# Editing an antibody against a DUF4019 protein

How does an antibody grip a surface that mixes exposed backbone, greasy side chains and charges? This site on a DUF4019 domain-containing protein from *Desulfomicrobium orale* spans a proline-bearing loop, a helix and neighboring strands. A binder must cover nonpolar surface while leaving polar groups either paired or in water.

Target: MFLFSFAHSEQKTNDMQIFTANEWLFLIDNGEYGKSWERTSAYFKEAVTEQSWILTLNGFRKPLGKVIQRRMDKMEQVDSLPGAPDGKYTVVTFSTTFEKKEAAIETLTFVLDKDKTWKAAGYFVK

Starting heavy and light variable domains: VH: QVQLVQSGAEVKKPGASVKVSCKASGYNILYHWTGWFRQAPGQGLEWIGDIIPKRGSINYNEIFKGKATMTADTSTNTAYMELSSLRSEDTAVYYCSRHTFFFHFTYWGQGTLVTVSS VL: DIQMTQRPDSLSASVGDRVTMSCKSSQSLEHKPIQIELLTWYQQKPGQPPKLLIYWADTNGSGVPDRFSGSGSGTDFTFTISSLQPEDIATYYCQNWQKKRITFGQGTKVEIK

The predicted pose of the binder on its target:
Amino acid sequence: MFLFSFAHSEQKTNDMQIFTANEWLFLIDNGEYGKSWERTSAYFKEAVTEQSWILTLNGFRKPLGKVIQRRMDKMEQVDSLPGAPDGKYTVVTFSTTFEKKEAAIETLTFVLDKDKTWKAAGYFVK
Amino acid sequence: QVQLVQSGAEVKKPGASVKVSCKASGYNILYHWTGWFRQAPGQGLEWIGDIIPKRGSINYNEIFKGKATMTADTSTNTAYMELSSLRSEDTAVYYCSRHTFFFHFTYWGQGTLVTVSS
Amino acid sequence: DIQMTQRPDSLSASVGDRVTMSCKSSQSLEHKPIQIELLTWYQQKPGQPPKLLIYWADTNGSGVPDRFSGSGSGTDFTFTISSLQPEDIATYYCQNWQKKRITFGQGTKVEIK
């Protein structure tokens, strides 16, 4: 009884995080880099200016072109990330083909912010 | 635009202390790891420790525990590293550096030569 | 503590040569959740602070020429200069981060001729 309710609650939480990740990717895919910065955590906004974020995405993401195909590989929760404050993080990885990069891995990170909502905390492509 | 400017060279006697400063501009040190390193003449790089003021987190290389003290003054955007009980083998160039998110050090201070001689 | 071993300690090569050096760690440097290697390459010229060239084992820093490249994973990493230039005379260091500790390799000194 309790185990079923716990498993169901975990599924609903995962669905919200997947939705949040896809919504953020939609902003990035459409070049809405300023809006993507607005979705970041308070700590991220204090550490990274909107202008710096826009320049960063113009540098590495924009040249990759449009997304041809994207599949979520994994979602994992961790208590820390390299170089970031300790906290509750969700890491979402996608296998993605871009116009200019055929075998990419997109990594998104989200942190549980002070208002208890998940905020974007990082994005990179390998 | 990001810049780290360190205090000038120092000559010290054995047993003294030295405090090296690292003034940051172009960012707020409160939110970033500041790493401290040294390099003895003709030798490689040695990590002393790092500090992030926002969390009050400090990591020391084991060999520097009790010898090095790292602090930060966020009101002046300046990090400090103090070495105590100086010995001749502490003669080195001391560097500060800022981590980026994943522990790669893109921005380095110009270095501070500390010479310990009798 | 993670041990970092670079090979060779020094090398001499002619301008235009391909130069390769290795860095081996005593433990894996892979951060599995975010799928990156926590391995960085620095260049240091005499009298200067280190300069970041490569991060995440294989990604060039901003403004770093394409002749510099990195590869490898886990415990074995390679740094390559595809065509050595006179300004590339320096000592090259690999650096790791693991369990809140930072270790450098001993360096590889690169000279012309």

Numbering runs sequentially along each chain. Antibody residues are marked heavy or light, and all others belong to the target. Every structure and change in binding here is computed, with none measured. Each variant is built from and compared with the reference, the best design so far, and its edits are discarded unless it becomes the new reference.

## Heavy F103L and light I36K

Heavy F103 rests on P82 and G83, and light I36 on F124. Judged against the reference, this variant's predicted hold is far looser. No reliable pose emerges, so contacts cannot explain the loss.

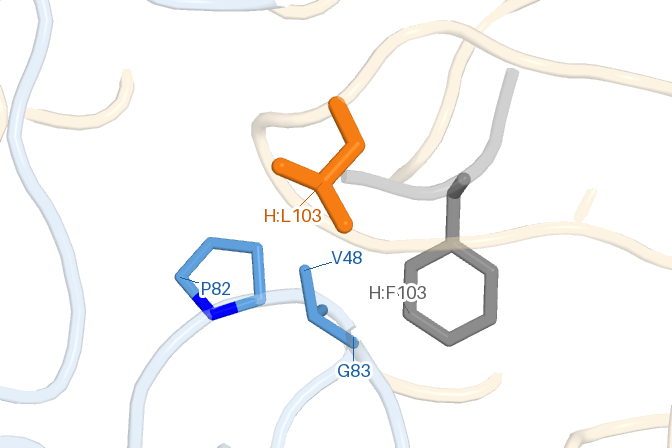
Heavy F103L, laid onto the reference pose near V48, P82 and G83, with the old side chain gray, the new one orange and target residues blue. Throughout, dashed lines are the polar contacts of just the one model drawn; only those that persist from model to model count as bonds in the text.

## Heavy I52M and heavy F103Y

Heavy I52 grazes Y43, while heavy F103 covers P82 and G83. Per the model, these edits probably impair recognition. The methionine settles against Y43, but the tyrosine keeps only G83, and heavy Y31 loses its A47 contact and backbone hydrogen bond to Y43. The added hydroxyl may fit poorly beside the loop.

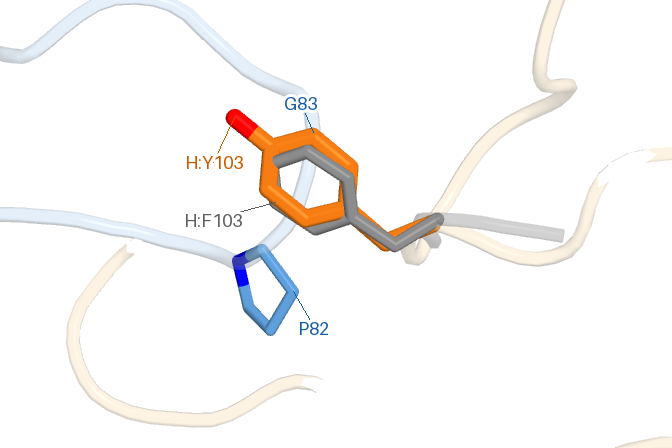
Heavy F103Y beside P82 and G83.

## Light W56V and light W97F

Light W56 lies against F124, and light W97 against P82. Introduce both edits and predicted binding declines. The valine only brushes K126, the phenylalanine finds no steady partner, and heavy Y31 again loses its Y43 bond and A47 contact. One or both smaller side chains may fall short of the nonpolar surface.

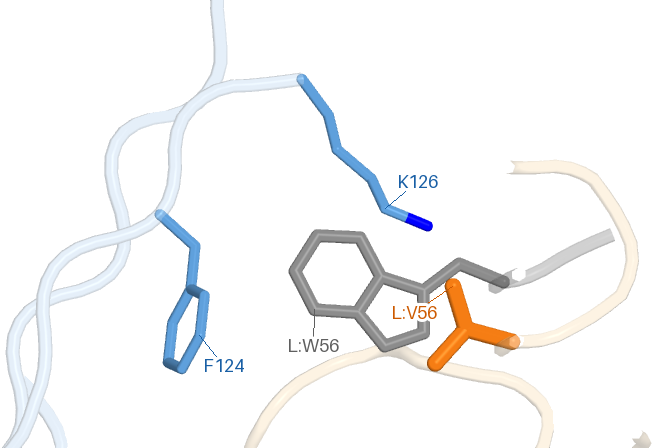
Light W56V near F124 and K126.

## Heavy R55N

Heavy R55 leans on P85. With asparagine, the modelled hold is about as firm as the reference's. The new side chain merely skims P85 and D86, suggesting that the arginine's contact adds little in this design.

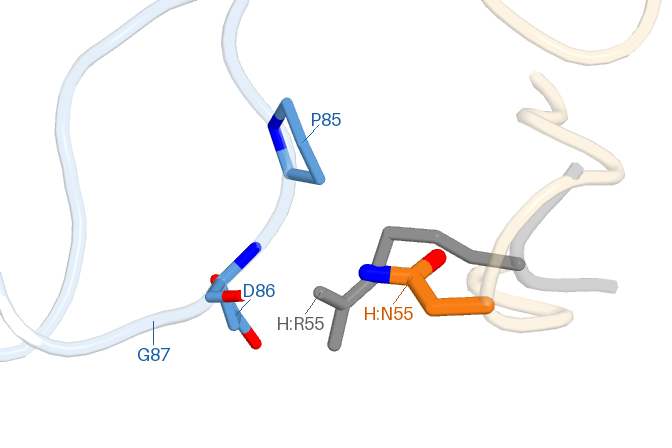
Heavy R55N near P85, D86 and G87.

## Heavy Y31R and light L38R

Heavy Y31 makes a backbone hydrogen bond to Y43 and touches E46 and A47 on the helix, while light L38 meets P82. Per the model, the pair probably impairs recognition severely. The pose is uncertain, though burying a charge at either position could be costly.

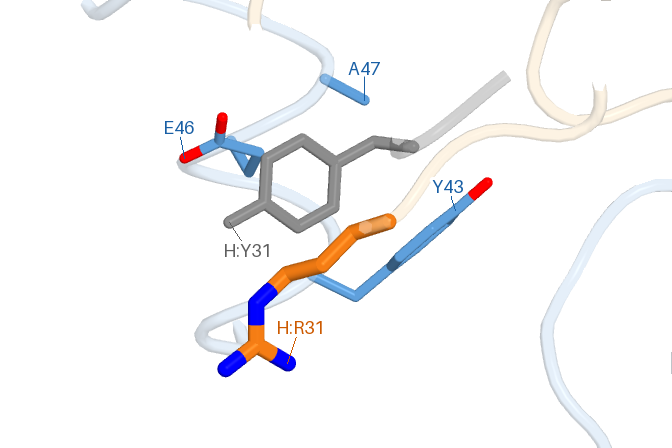
Heavy Y31R near Y43, E46 and A47.

## Heavy I52M and light I36V

Heavy I52 just reaches Y43, and light I36 contacts F124. These edits bring no appreciable shift in predicted binding. The methionine meets Y43 and P85, and the valine retains F124, probably because it remains compact and nonpolar. Tolerance of heavy I52M here points toward heavy F103Y as the cause of their earlier decline.

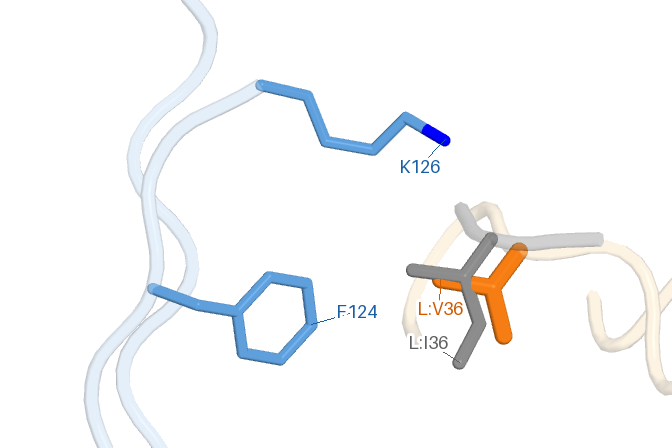
Light I36V near F124 and K126.

## Light D58F

Light D58, in CDR-L2, forms a salt bridge with K126. Against the reference, the variant's predicted hold is far looser. No dependable pose is available, but phenylalanine cannot pair with lysine's charge as aspartate does. Losing that pairing is a likely cause, and the added bulk may contribute.

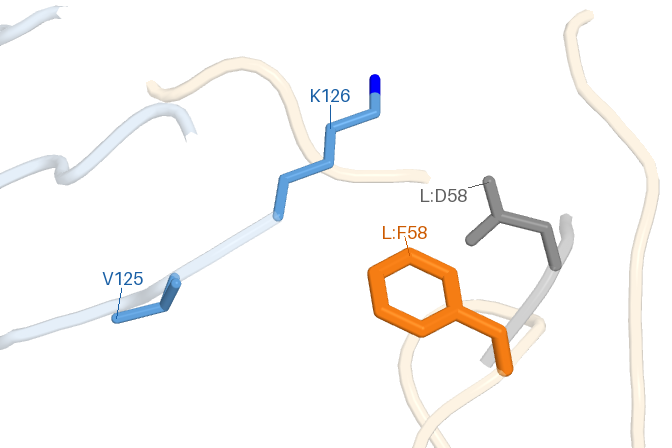
Light D58F near V125 and K126.

## Heavy F101I and light P33Y

Heavy F101 touches V48 and shares a backbone hydrogen bond with G83, while light P33 sits on E76 and V78. The model suggests that these edits greatly impair recognition. It cannot place the antibody reliably, and either edit might distort its binding loop.

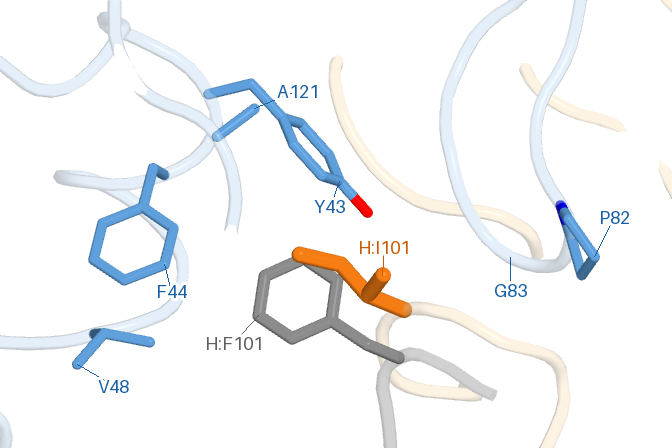
Heavy F101I near V48, P82 and G83.

## Light Q35R and light W97Y

Light Q35 grazes T93, I105 and K126, and light W97 contacts P82. Introduce both edits and predicted binding improves, making this the new reference. The arginine forms a salt bridge with D73 and lies along T93 and I105, while the tyrosine keeps P82. Arginine's long stem and charged tip plausibly suit this patch, although neither edit is tested alone.

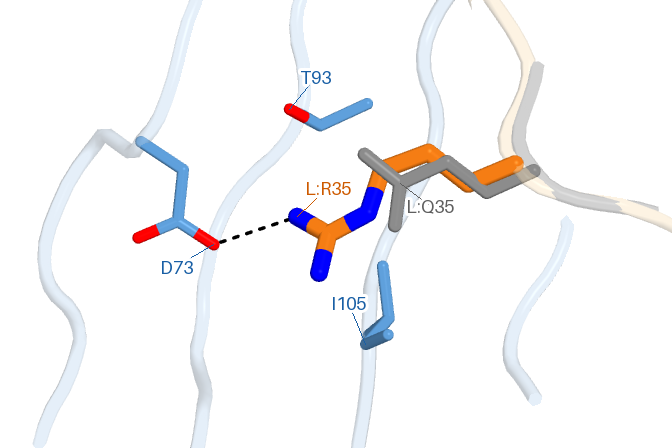
Light Q35R near D73, T93 and I105.

## Light I34L

In the reference, light I34 of CDR-L1 touches P82, V91, T107 and F124. With leucine, the predicted hold is firmer, and this variant becomes the reference. Leucine trades T107 for L81, and heavy W33 gains a hydrogen bond to the G83 backbone. The two side chains are isomers, so the gain probably reflects shape: branching farther from the backbone may fit better between loop and strands.

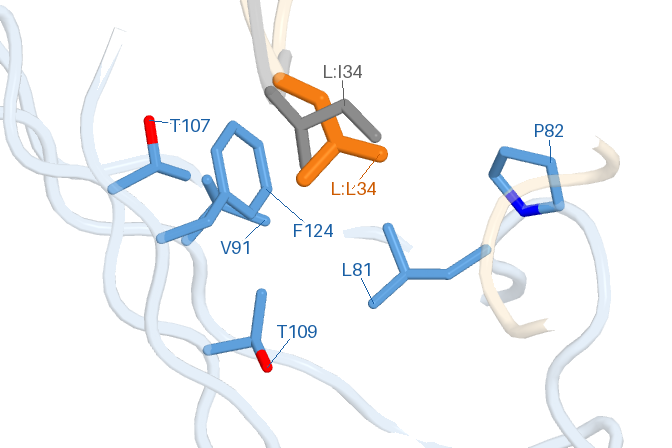
Light I34L among L81, P82, V91, T107 and F124.

## Heavy F101N and light L34R

Heavy F101 now rests on G83 and A84, and light L34 on L81, P82, V91 and F124. Per the model, these edits probably impair recognition. The asparagine only skims the loop. The arginine touches L81 and T107 and hydrogen-bonds to the P82 backbone, but gives up V91 and F124. A salt bridge from light K100 to D86 also disappears. The new hydrogen bond apparently cannot repay these losses.

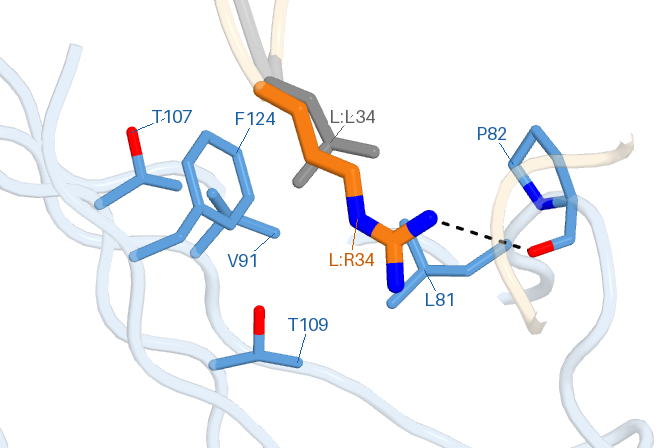
Light L34R among L81, P82, V91, T107 and F124.

## Heavy I52L and light I36Y

Heavy I52 brushes Y43, and light I36 meets F124. Together the edits bring a large decline in predicted binding. The leucine still scarcely reaches Y43, while the tyrosine contacts F124 and K126. Heavy F101 leaves G83 and gains F124, light L34 loses F124, and heavy W33 loses its G83 bond. The bulky tyrosine may be displacing its neighbors.

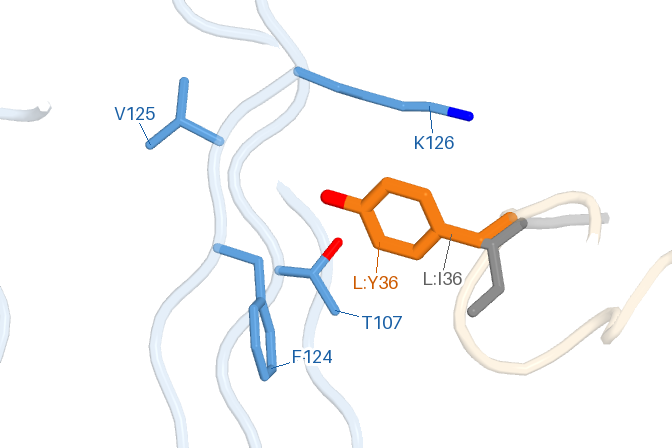
Light I36Y near F124 and K126.

## Light L34P

Light L34 nestles among L81, P82, V91 and F124. Judged against the reference, the proline variant's predicted hold is far looser. Its pose is unresolved, but proline is shorter and constrains the backbone, so it may both underfill the site and bend CDR-L1.

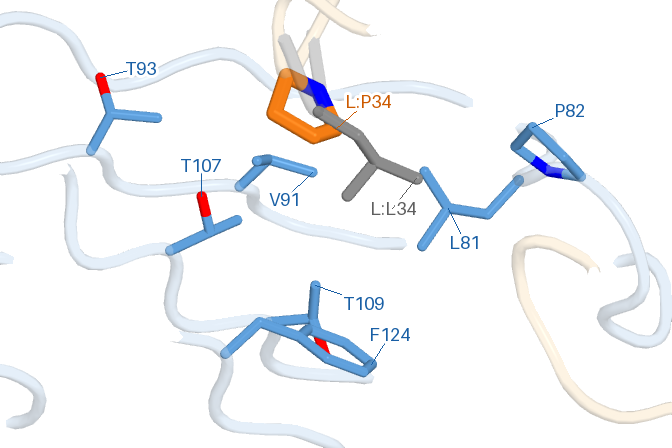
Light L34P among L81, P82, V91 and F124.

## Heavy I52L and heavy S57E

In CDR-H2, heavy I52 grazes Y43, and heavy S57 has no lasting target contact. Per the model, the pair probably enhances recognition, and the variant becomes the reference. Both new side chains meet P85. Heavy E57 also touches D86, and both it and heavy R55 hydrogen-bond to that residue's backbone. These gains appear to outweigh repulsion between glutamate and D86, though each edit's share is unknown.

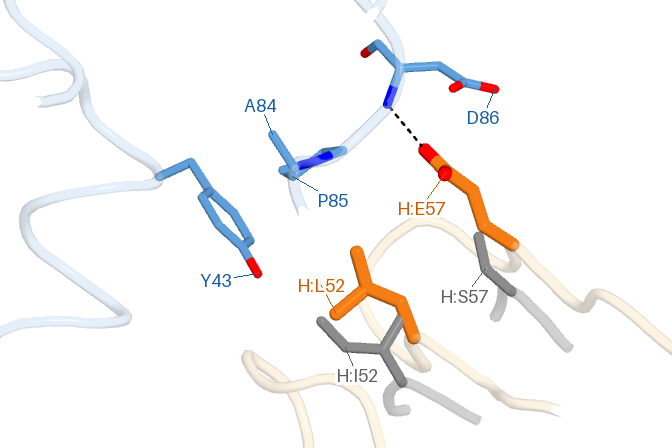
Heavy S57E and heavy I52L near Y43, A84, P85 and D86.

## Heavy H32W and heavy T100A

Heavy H32 touches A47 and hydrogen-bonds to its backbone, while heavy T100 has no steady target partner. Introduce both edits and predicted binding hardly shifts. The tryptophan keeps the A47 interactions and adds V48, and the alanine stays unengaged. The extra contact evidently brings little net benefit.

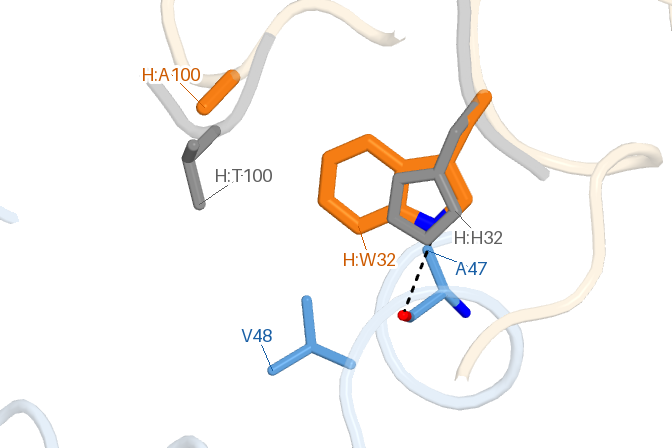
Heavy H32W and heavy T100A with A47 and V48.

## Heavy L52M and light L34T

Heavy L52 lies on P85, and light L34 among L81, P82, V91 and F124. This variant's modelled hold is far looser than the reference's, and no trustworthy pose results. Since methionine was tolerated earlier at heavy 52, the small, polar threonine is the likelier cause.

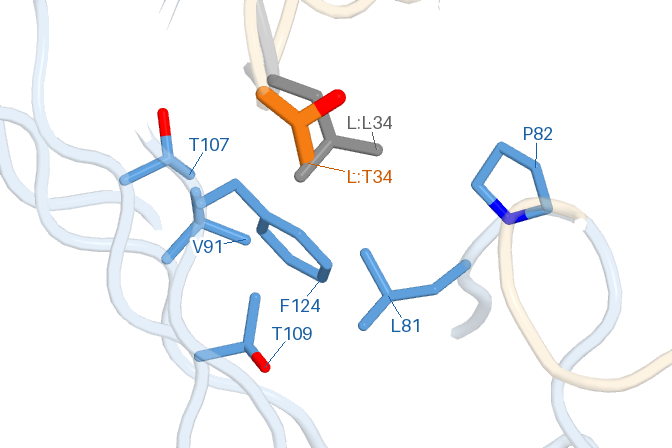
Light L34T among L81, P82, V91 and F124.

## Light K100L

Light K100, in CDR-L3, forms a salt bridge with D86. Per the model, leucine probably impairs recognition. It makes no steady target contact, presumably because it lacks lysine's reach and charge.

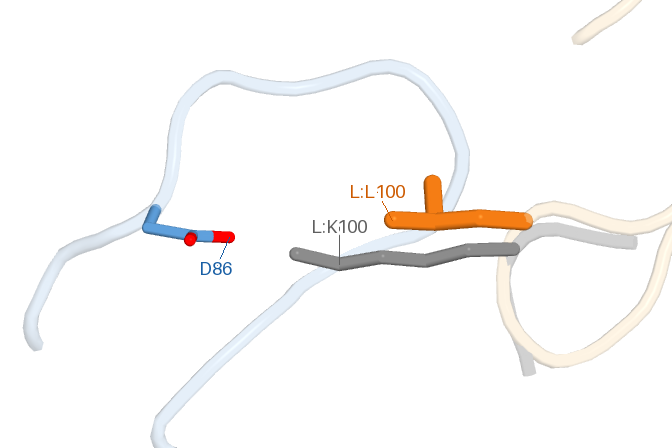
Light K100L with D86.

## What the target favors

The best design carries heavy I52L and S57E with light I34L, Q35R and W97Y. Its interface is confidently modelled, and its predicted binding is far better than the starting design's.

Final sequence: VH: QVQLVQSGAEVKKPGASVKVSCKASGYNILYHWTGWFRQAPGQGLEWIGDILPKRGEINYNEIFKGKATMTADTSTNTAYMELSSLRSEDTAVYYCSRHTFFFHFTYWGQGTLVTVSS VL: DIQMTQRPDSLSASVGDRVTMSCKSSQSLEHKPLRIELLTWYQQKPGQPPKLLIYWADTNGSGVPDRFSGSGSGTDFTFTISSLQPEDIATYYCQNYQKKRITFGQGTKVEIK

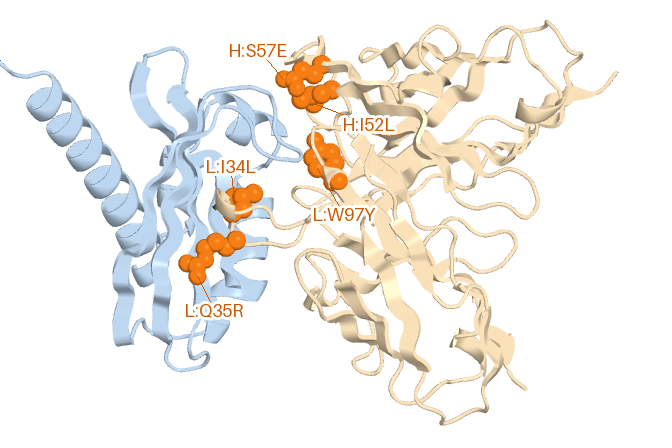
The final complex, with the target pale blue, the antibody pale orange and side chains that differ from the start as orange spheres.

The predictions favor a nonpolar center over P82 and F124. Leucine is the best residue tried at light 34, and compact isoleucine or valine suits light 36. Around them sit light L38 and aromatic rings at heavy 102, heavy 103, light 56 and light 97, although support for these comes from contacts or paired edits.

At the edges, the predictions favor opposite charges: light D58 facing K126, light K100 facing D86 and probably light R35 facing D73. Heavy Y31 holds the helix, while heavy L52 and E57 together engage P85 and the D86 backbone.

They disfavor removing salt bridges, placing proline at light 34 and, less certainly, shrinking the central rings, adding bulk at light 36, or putting polar side chains at light 34, 36 or 38. An added contact is no guarantee of stronger predicted binding, especially when neighboring contacts are lost.